Fitting a nanobody to a Pseudomonas response regulator

A tryptophan sits on a helix of this Pseudomonas response regulator, its broad ring surrounded by leucines, an isoleucine and glutamates. That helix, together with a nearby loop and the start of another helix, formed the site for a 115-residue nanobody. Every structure and outcome here comes from computation, with no affinity measured.

Target sequence: MREFDAVTGVPLATEPARLKVLIAEDDELLRWIAEEVVEQLGLGVVSFECADEAITYMRANPDEVSMVVTDYIMPGELDGWEFAKQVCRKWPEVPVILTTGSAGESEGNIRFLQKPWQIGELTDLIRSAVAAIQRRQQR

Starting nanobody: QVQLVESGGGLVQAGGSLRLSCAASGFTGDPILTAWYRQAPGKEREWVAAILVALGSIKYADSVKGRFTISRDNAKNTVYLQMNSLKPEDTAVYYCYVLHNGDYWGQGTQVTVSA

Backbone model:
């Protein structure tokens, strides 16, 4: 159990487990970069090398993942786009950041981030998603 | 134009040391990540050590922890790899890598560690 944020605006220990970001990325260094960003924001992280393992984790732990950051192209049966669509269908409150080598446009609860992404870009997208999630939880 | 120029490779006996350098030029602004990769004969290129430039975080592959040290001179846009306690299995072509507005690779420098 983590201590409370004394400022009283950030629910660290009073809420259910701290917000957790799931990362699906097959490149070890890119996965590490995303993990570092998430950790610097004070969030929990779980990461996988493929979407097949990521979706299995989410099915087994249906309330634990607050948002997803996934690569578009990964090895396995499920690519990142299909993974993102399944997340949006089965967990509609879970935003998805989809990273891609190609330009894309946001669609529904999926936000596209073009590679190579800047640390600040990913940070801003995660921070924005956290703020939206926290507002929903305060209702 | 963007250039990555590696230097410092060579032949060394097991237990010895080498220091690799990679001078980067032609970039505007700081890179996201700088790293060293290596490729041994018949093997795939593998990551060795990396720096996240903005965050200052450093990561090493398990096979080199405690023996290799990566560092960066931000003013010169130069990244270094100090390789100590070298083993024959460290024999490989070492590549400088920069992630910026794309992927950039050096031409590679050969490191050969004799028994």
């Amino acid at each position: 159990m983590r201590e409370f944020d004394a400022v009283t605006g950030v629910p660290l220990a009073t809420e259910p487990a701290r917000l957790k970001v799931l990362i699906a990325e097959d490149d070890e260094l890119l996965r590490w970069i995303a993990e570092e960003v998430v950790e610097q924001l004070g969030l929990g992280v779980v990461s996988f090398e493929c979407a097949d393992e990521a979706i299995t984790y989410m099915r087994a732990n249906p309330d634990e993942v607050s948002m997803v950051v996934t690569d578009y192209i990964m090895p396995g049966e499920l690519d990142g786009w299909e993974f993102a669509k399944q997340v949006c269908r089965k967990w509609p409150e879970v935003p998805v950041i989809l990273t891609t080598g190609s330009a894309g446009e946001s669609e529904g609860n999926i936000r596209f981030l073009q590679k190579p992404w800047q640390i600040g870009e990913l940070t801003d997208l995660i921070r924005s998603a956290v703020a939206a999630i926290q507002r929903r939880q305060q209702r | 134009q963007v250039q990555l120029v590696e230097s410092g490779g060579g032949l060394v006996q097991a237990g010895g040391s080498l220091r690799l350098s990679c001078a980067a030029s032609g970039f505007t602004g700081d890179p996201i990540l700088t790293a060293w990769y290596r490729q041994a004969p018949g093997k795939e290129r593998e990551w060795v050590a990396a720096i996240l430039v903005a965050l200052g975080s450093i990561k090493y592959a398990d096979s080199v922890k405690g023996r290799f040290t990566i560092s960066r001179d931000n003013a010169k846009n130069t990244v270094y790899l100090q390789m100590n306690s070298l083993k024959p299995e460290d024999t490989a072509v070492y590549y400088c890598y920069v992630l910026h507005n794309g992927d950039y690779w050096g031409q590679g420098t050969q490191v050969t560690v004799s028994a």

Numbering runs sequentially along each chain, with no antibody scheme. The nanobody began with CDR2 against the helix bearing the target's Trp32, CDR1 reaching the target's Ile33, Gln118 and Ile119, and its framework Trp47 beside the target's Glu28 and Leu29. A script chose swaps in the nanobody, and each candidate was compared with the current lead, initially this starting design.

1. A50G changed a CDR2 alanine resting on the target's Leu29, and L99D a CDR3 leucine that grazed the target's Leu30, Ile33 and Pro116. As far as predicted binding went, the pair was highly detrimental. Gly50 only brushed the target's Trp32, Asp99 found no lasting partner, and CDR1 lost some contacts. Removing a methyl group and putting a charge beside a greasy patch could each have hurt.

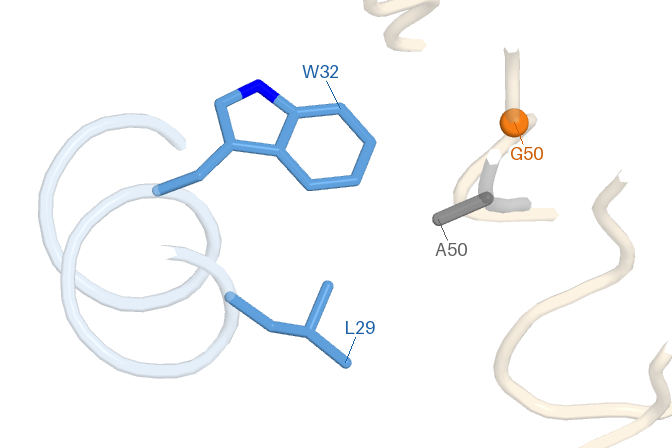
A50G near the target's Leu29 and Trp32, with the old side chain in gray, the new one in orange and target residues in blue. These views use one predicted model apiece and draw its polar contacts as dashes; the discussion ignores those that don't recur across predictions.

2. I32T replaced a CDR1 isoleucine lying against the target's Gln118 and Ile119. In the model, the swap seemed to leave affinity intact, and the current lead stayed. Threonine kept the Ile119 contact and gave up Gln118, suggesting that a full hydrophobic side chain was dispensable here.

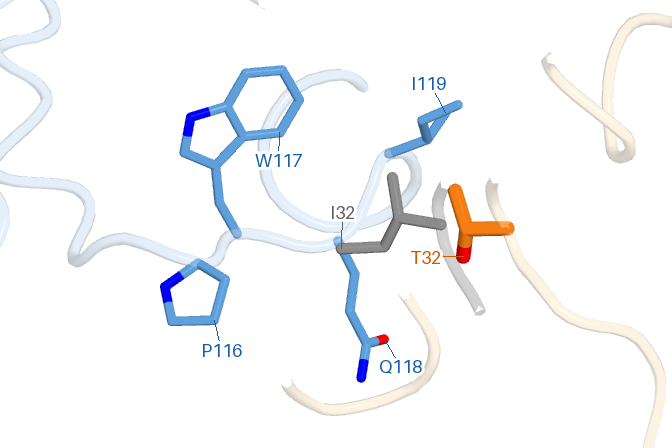
I32T beside the target's Pro116, Trp117, Gln118 and Ile119.

3. L52W and L55M altered two CDR2 leucines. Leu52 had nestled among the target's Trp32, Ile33, Glu36 and Ile119, while Leu55 met its Glu36 and Gln40. Once both were made, the predicted interaction was severely undermined. The nanobody could no longer be placed reliably, leaving no contacts to interpret. Tryptophan may have been too bulky for the enclosed position 52, though the methionine's part was unknown.

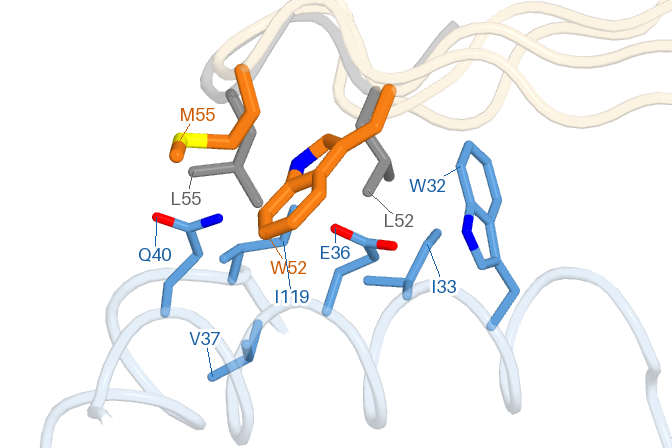
L52W and L55M with the target's Trp32, Ile33, Glu36, Val37, Gln40 and Ile119.

4. S57D changed a CDR2 serine that touched the target's Trp32 and hydrogen-bonded to its Glu36, while G102S changed a CDR3 glycine skimming the target's Pro116. For computed binding, the combination was detrimental. Asp57 lost the hydrogen bond and brought its negative charge close to Glu36, and Ser102 made no stable contact. Repulsion between the carboxylates was the likeliest cause.

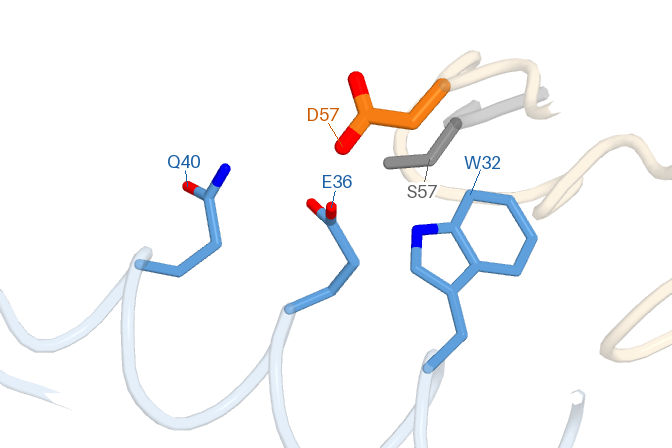
S57D near the target's Trp32, Glu36 and Gln40.

5. V53P replaced a CDR2 valine with no regular target contact, and N101Y a CDR3 asparagine that just reached the target's Pro116. Together they seemed to enhance predicted affinity, and this candidate became the current lead. Tyr101 lay against the target's Gln118, and the nanobody's Leu55 now reached the target's Ile119. The ring probably offered glutamine a useful flat surface, although Pro53, still off the interface, may have helped by stiffening CDR2.

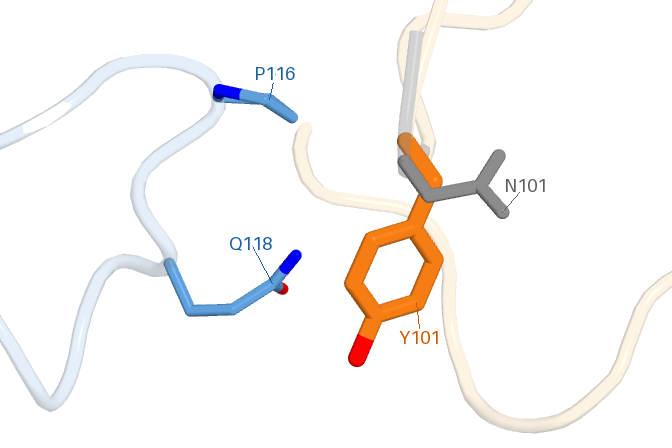
N101Y beside the target's Pro116 and Gln118.

6. A50G again removed the methyl group touching the target's Leu29, this time with Y101W replacing the tyrosine on the target's Gln118. With these swaps made, the modelled interaction was greatly weakened. Trp101 still met Gln118, but Gly50 left Leu29. The nanobody's Lys59 gained a salt bridge to the target's Glu28, while its Trp47 lost a hydrogen bond to that residue. Two large losses sharing Gly50 cast suspicion on the glycine, without isolating it.

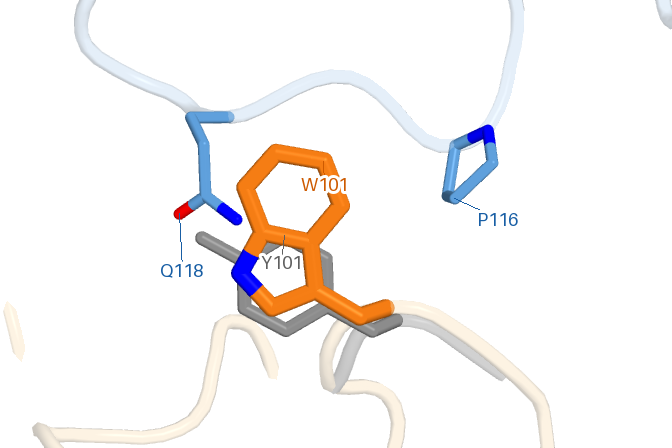
Y101W beside the target's Pro116 and Gln118.

7. I32E put an acid in place of the isoleucine contacting the target's Ile33, Gln118 and Ile119, and S57R replaced the serine hydrogen-bonded to the target's Glu36. In terms of predicted binding, the pair was neutral and was not kept. Glu32 hydrogen-bonded to the backbone of Ile119, and Arg57 formed a salt bridge with Glu36. Charged groups pay to shed water, which may have cancelled the benefit of these pairings.

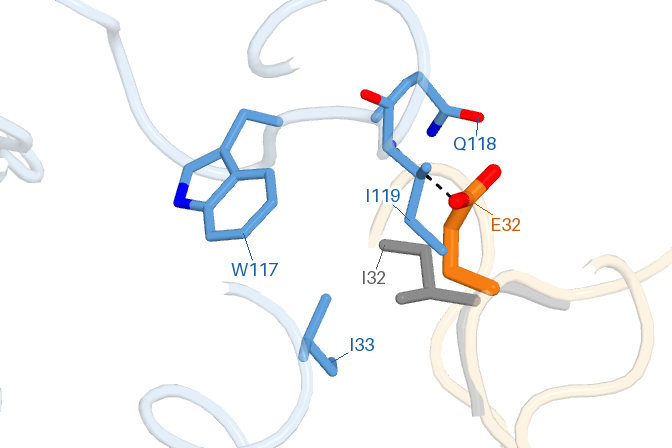
I32E among the target's Ile33, Trp117, Gln118 and Ile119.

8. L33I changed a CDR1 leucine touching the target's Leu29 and Ile33, and L55I a leucine spanning the target's Glu36, Val37, Gln40 and Ile119. These swaps seemed to diminish computed affinity sharply. The new isoleucine at 33 added a contact with the target's Trp32, but Ile55 lost Glu36 and Val37. Isoleucine branches closer to the backbone than leucine, and that shape may have fitted poorly at either position.

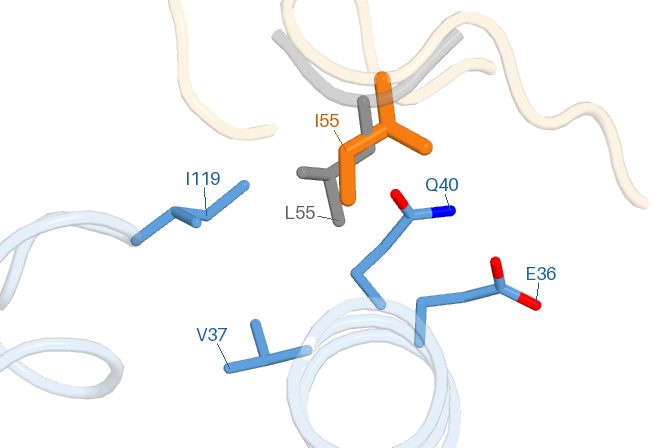
L55I with the target's Glu36, Val37, Gln40 and Ile119.

9. I58S replaced a CDR2 isoleucine at the edge of the target's Trp32, and Y101L the tyrosine lying on the target's Gln118. Once they were made, the predicted interaction was undermined. Ser58 remained peripheral, while Leu101 only grazed the target's Pro116 and Gln118. Losing the flat ring was a plausible explanation, though serine might also have unsettled CDR2.

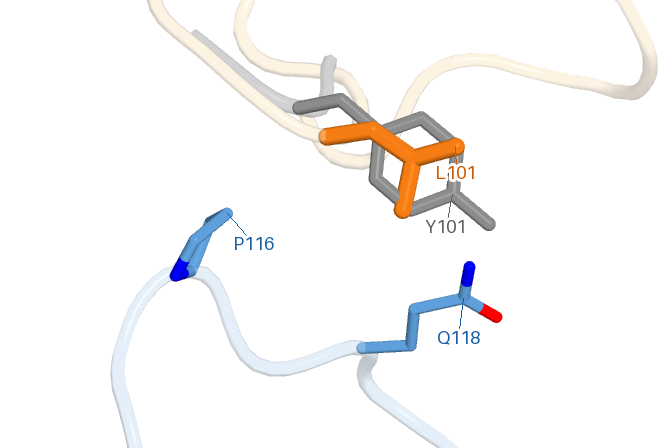
Y101L near the target's Pro116 and Gln118.

10. I32V shortened the isoleucine against the target's Ile33, Gln118 and Ile119, while L52F enlarged the leucine against the target's Trp32, Ile33 and Glu36. As far as modelled binding went, this was strongly detrimental. Val32 made only glancing contacts, and Phe52 traded Glu36 for the target's Val37 and Ile119. Since similarly sized threonine had been tolerated at 32, the likelier problem was an aromatic ring crowding position 52.

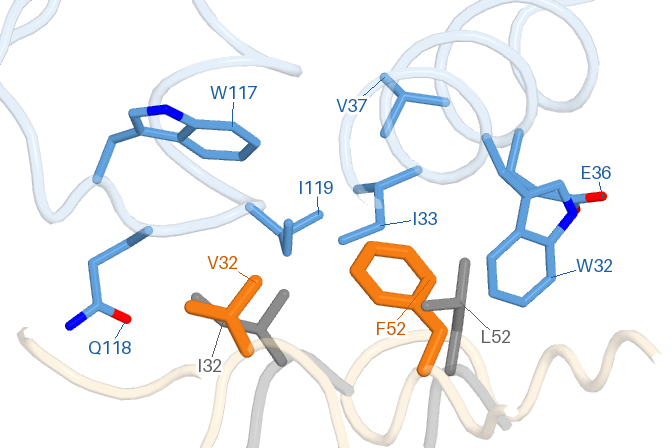
L52F and I32V with the target's Trp32, Ile33, Glu36, Val37 and Trp117 through Ile119.

11. I32Q replaced that same isoleucine on the target's Ile33, Gln118 and Ile119, and Y101H the tyrosine on Gln118. The pair seemed to leave predicted affinity unchanged, so the current lead stood. Gln32 hydrogen-bonded to the target's backbone at Trp117 and Ile119, while His101 kept the Gln118 contact. A smaller ring apparently sufficed at 101, and extra hydrogen bonds again brought no net gain.

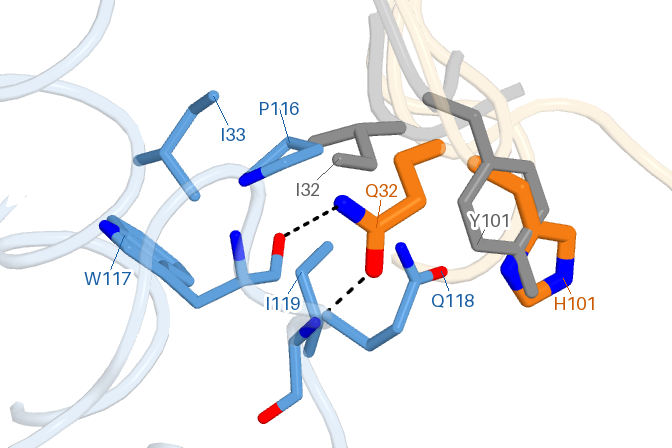
I32Q and Y101H with the target's Ile33 and Pro116 through Ile119.

12. A50L enlarged the alanine on the target's Leu29, and L99N replaced the leucine lightly touching the target's Leu30 and Ile33. With both in place, the computed interaction was weakened. Leu50 reached the target's Trp32 as well as Leu29, but Asn99 had no consistent contact, and the nanobody's Leu33 parted from the target's Ile33. Crowding at 50 or lost hydrophobic cover at 99 could have been responsible.

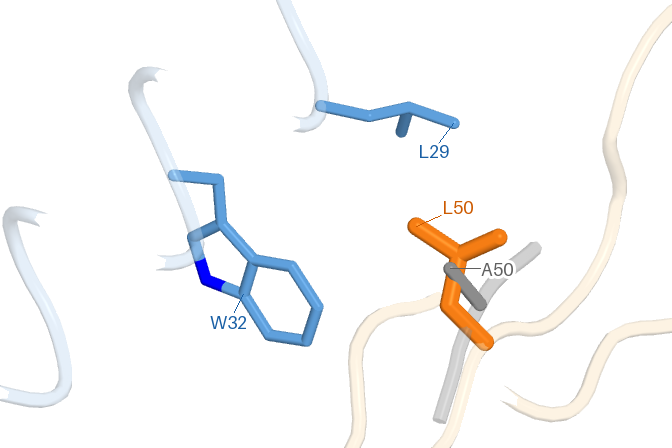
A50L beside the target's Leu29 and Trp32.

13. L55Y alone replaced the leucine spanning the target's Glu36, Val37, Gln40 and Ile119. For predicted binding, the swap was beneficial, and the candidate became the current lead. Tyr55 touched the same residues, while the nanobody's Ser57 eased away from Glu36. No new partner explained the gain, but a broad ring with a hydroxyl may have covered this partly polar, partly greasy surface better.

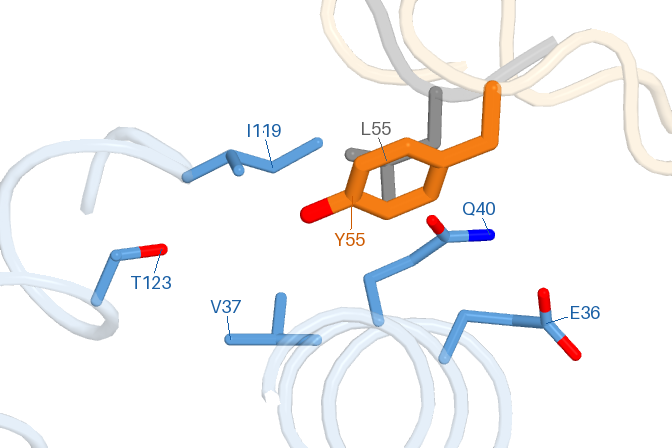
L55Y with the target's Glu36, Val37, Gln40, Ile119 and Thr123.

14. I32T returned, replacing the isoleucine on the target's Ile33, Gln118 and Ile119, alongside L33M at a leucine then touching the target's Trp32 and Ile33. The swaps seemed to enhance modelled affinity, and both entered the current lead. Thr32 hydrogen-bonded to Gln118, Met33 settled against the target's Leu29 and Ile33, and the nanobody's Ala50 now met Trp32. Because I32T had earlier been neutral, methionine's flexible fit was the likelier source, though it was never tested alone.

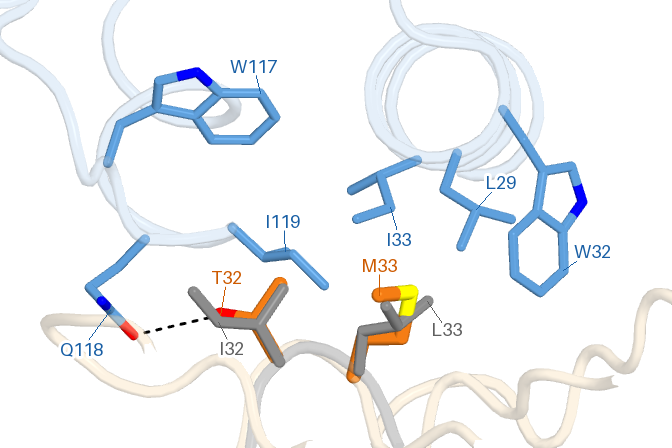
I32T and L33M with the target's Leu29, Trp32, Ile33 and Trp117 through Ile119.

15. S57V replaced the serine that touched the target's Trp32 and hydrogen-bonded to its Glu36, and G102Q the glycine near the target's Pro116. Once these were made, the predicted interaction was preserved as in the current lead, which stayed. Val57 touched Trp32 and Glu36 without the hydrogen bond, and Gln102 only skimmed Pro116. That bond therefore looked optional, or replaceable by nonpolar contact.

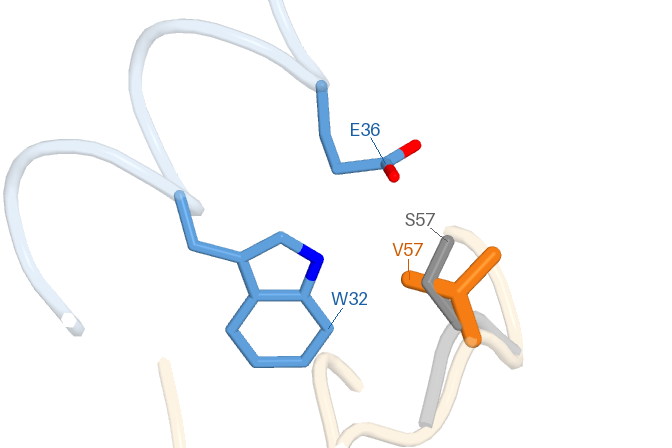
S57V beside the target's Trp32 and Glu36.

16. Y55W enlarged the ring lying across the target's Glu36, Val37, Gln40 and Ile119. As far as computed binding went, the swap was neutral, and tyrosine was retained. Trp55 met the same residues, suggesting that a broad aromatic face mattered more than tyrosine's hydroxyl.

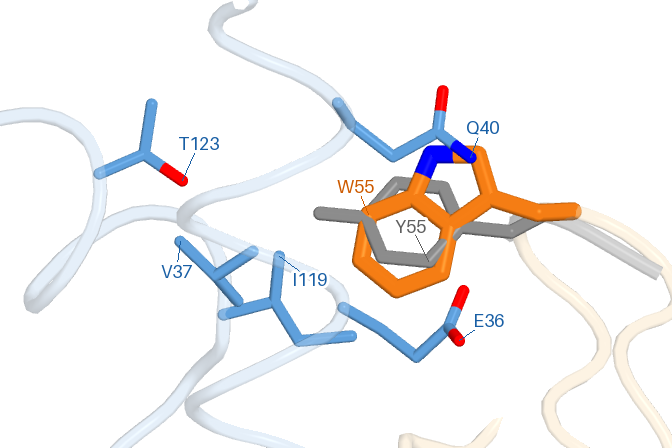
Y55W with the target's Glu36, Val37, Gln40, Ile119 and Thr123.

17. T32I reverted the threonine that touched the target's Ile33 and Ile119 and hydrogen-bonded to its Gln118, while D103E lengthened a CDR3 aspartate off the interface. The pair seemed to leave predicted affinity intact and was not carried forward. Ile32 touched the same residues without the hydrogen bond, and Glu103 stayed clear of the target. This supported the inference that Met33 had supplied the earlier CDR1 gain.

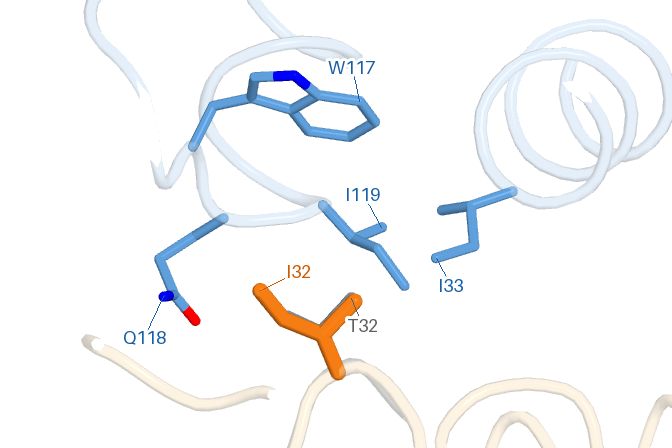
T32I among the target's Ile33, Trp117, Gln118 and Ile119.

The best design overall was candidate 14, carrying I32T, L33M, V53P, L55Y and N101Y. It was predicted to bind far better than the starting nanobody, with a confidently modelled interface.

Final nanobody: QVQLVESGGGLVQAGGSLRLSCAASGFTGDPTMTAWYRQAPGKEREWVAAILPAYGSIKYADSVKGRFTISRDNAKNTVYLQMNSLKPEDTAVYYCYVLHYGDYWGQGTQVTVSA

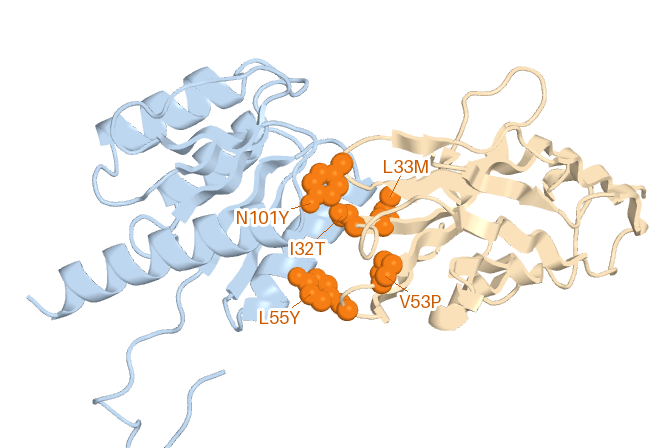
The final complex, with the target in pale blue, the nanobody in pale orange and side chains that differ from the start as orange spheres.

The predictions favored close hydrophobic cover of the target's Leu29, Trp32 and Ile33, supplied by methionine at nanobody position 33, alanine at 50 and leucine at 52. The nanobody's Trp47 and Lys59, never varied, flanked this core at the target's Glu28. Rings were favored farther out: tyrosine or tryptophan at 55, across the target's Glu36, Val37, Gln40 and Ile119, and tyrosine or histidine at 101, against its Gln118. Nanobody positions 32 and 57 accepted both polar and nonpolar side chains, and added hydrogen bonds or salt bridges there brought no clear benefit.

The warnings all came from paired swaps, so they were less certain. The predictions favored avoiding glycine or leucine at nanobody position 50, aromatics at 52, isoleucine at 33 or 55, aspartate or asparagine at 99, leucine at 101, and an acid at 57 facing the target's Glu36.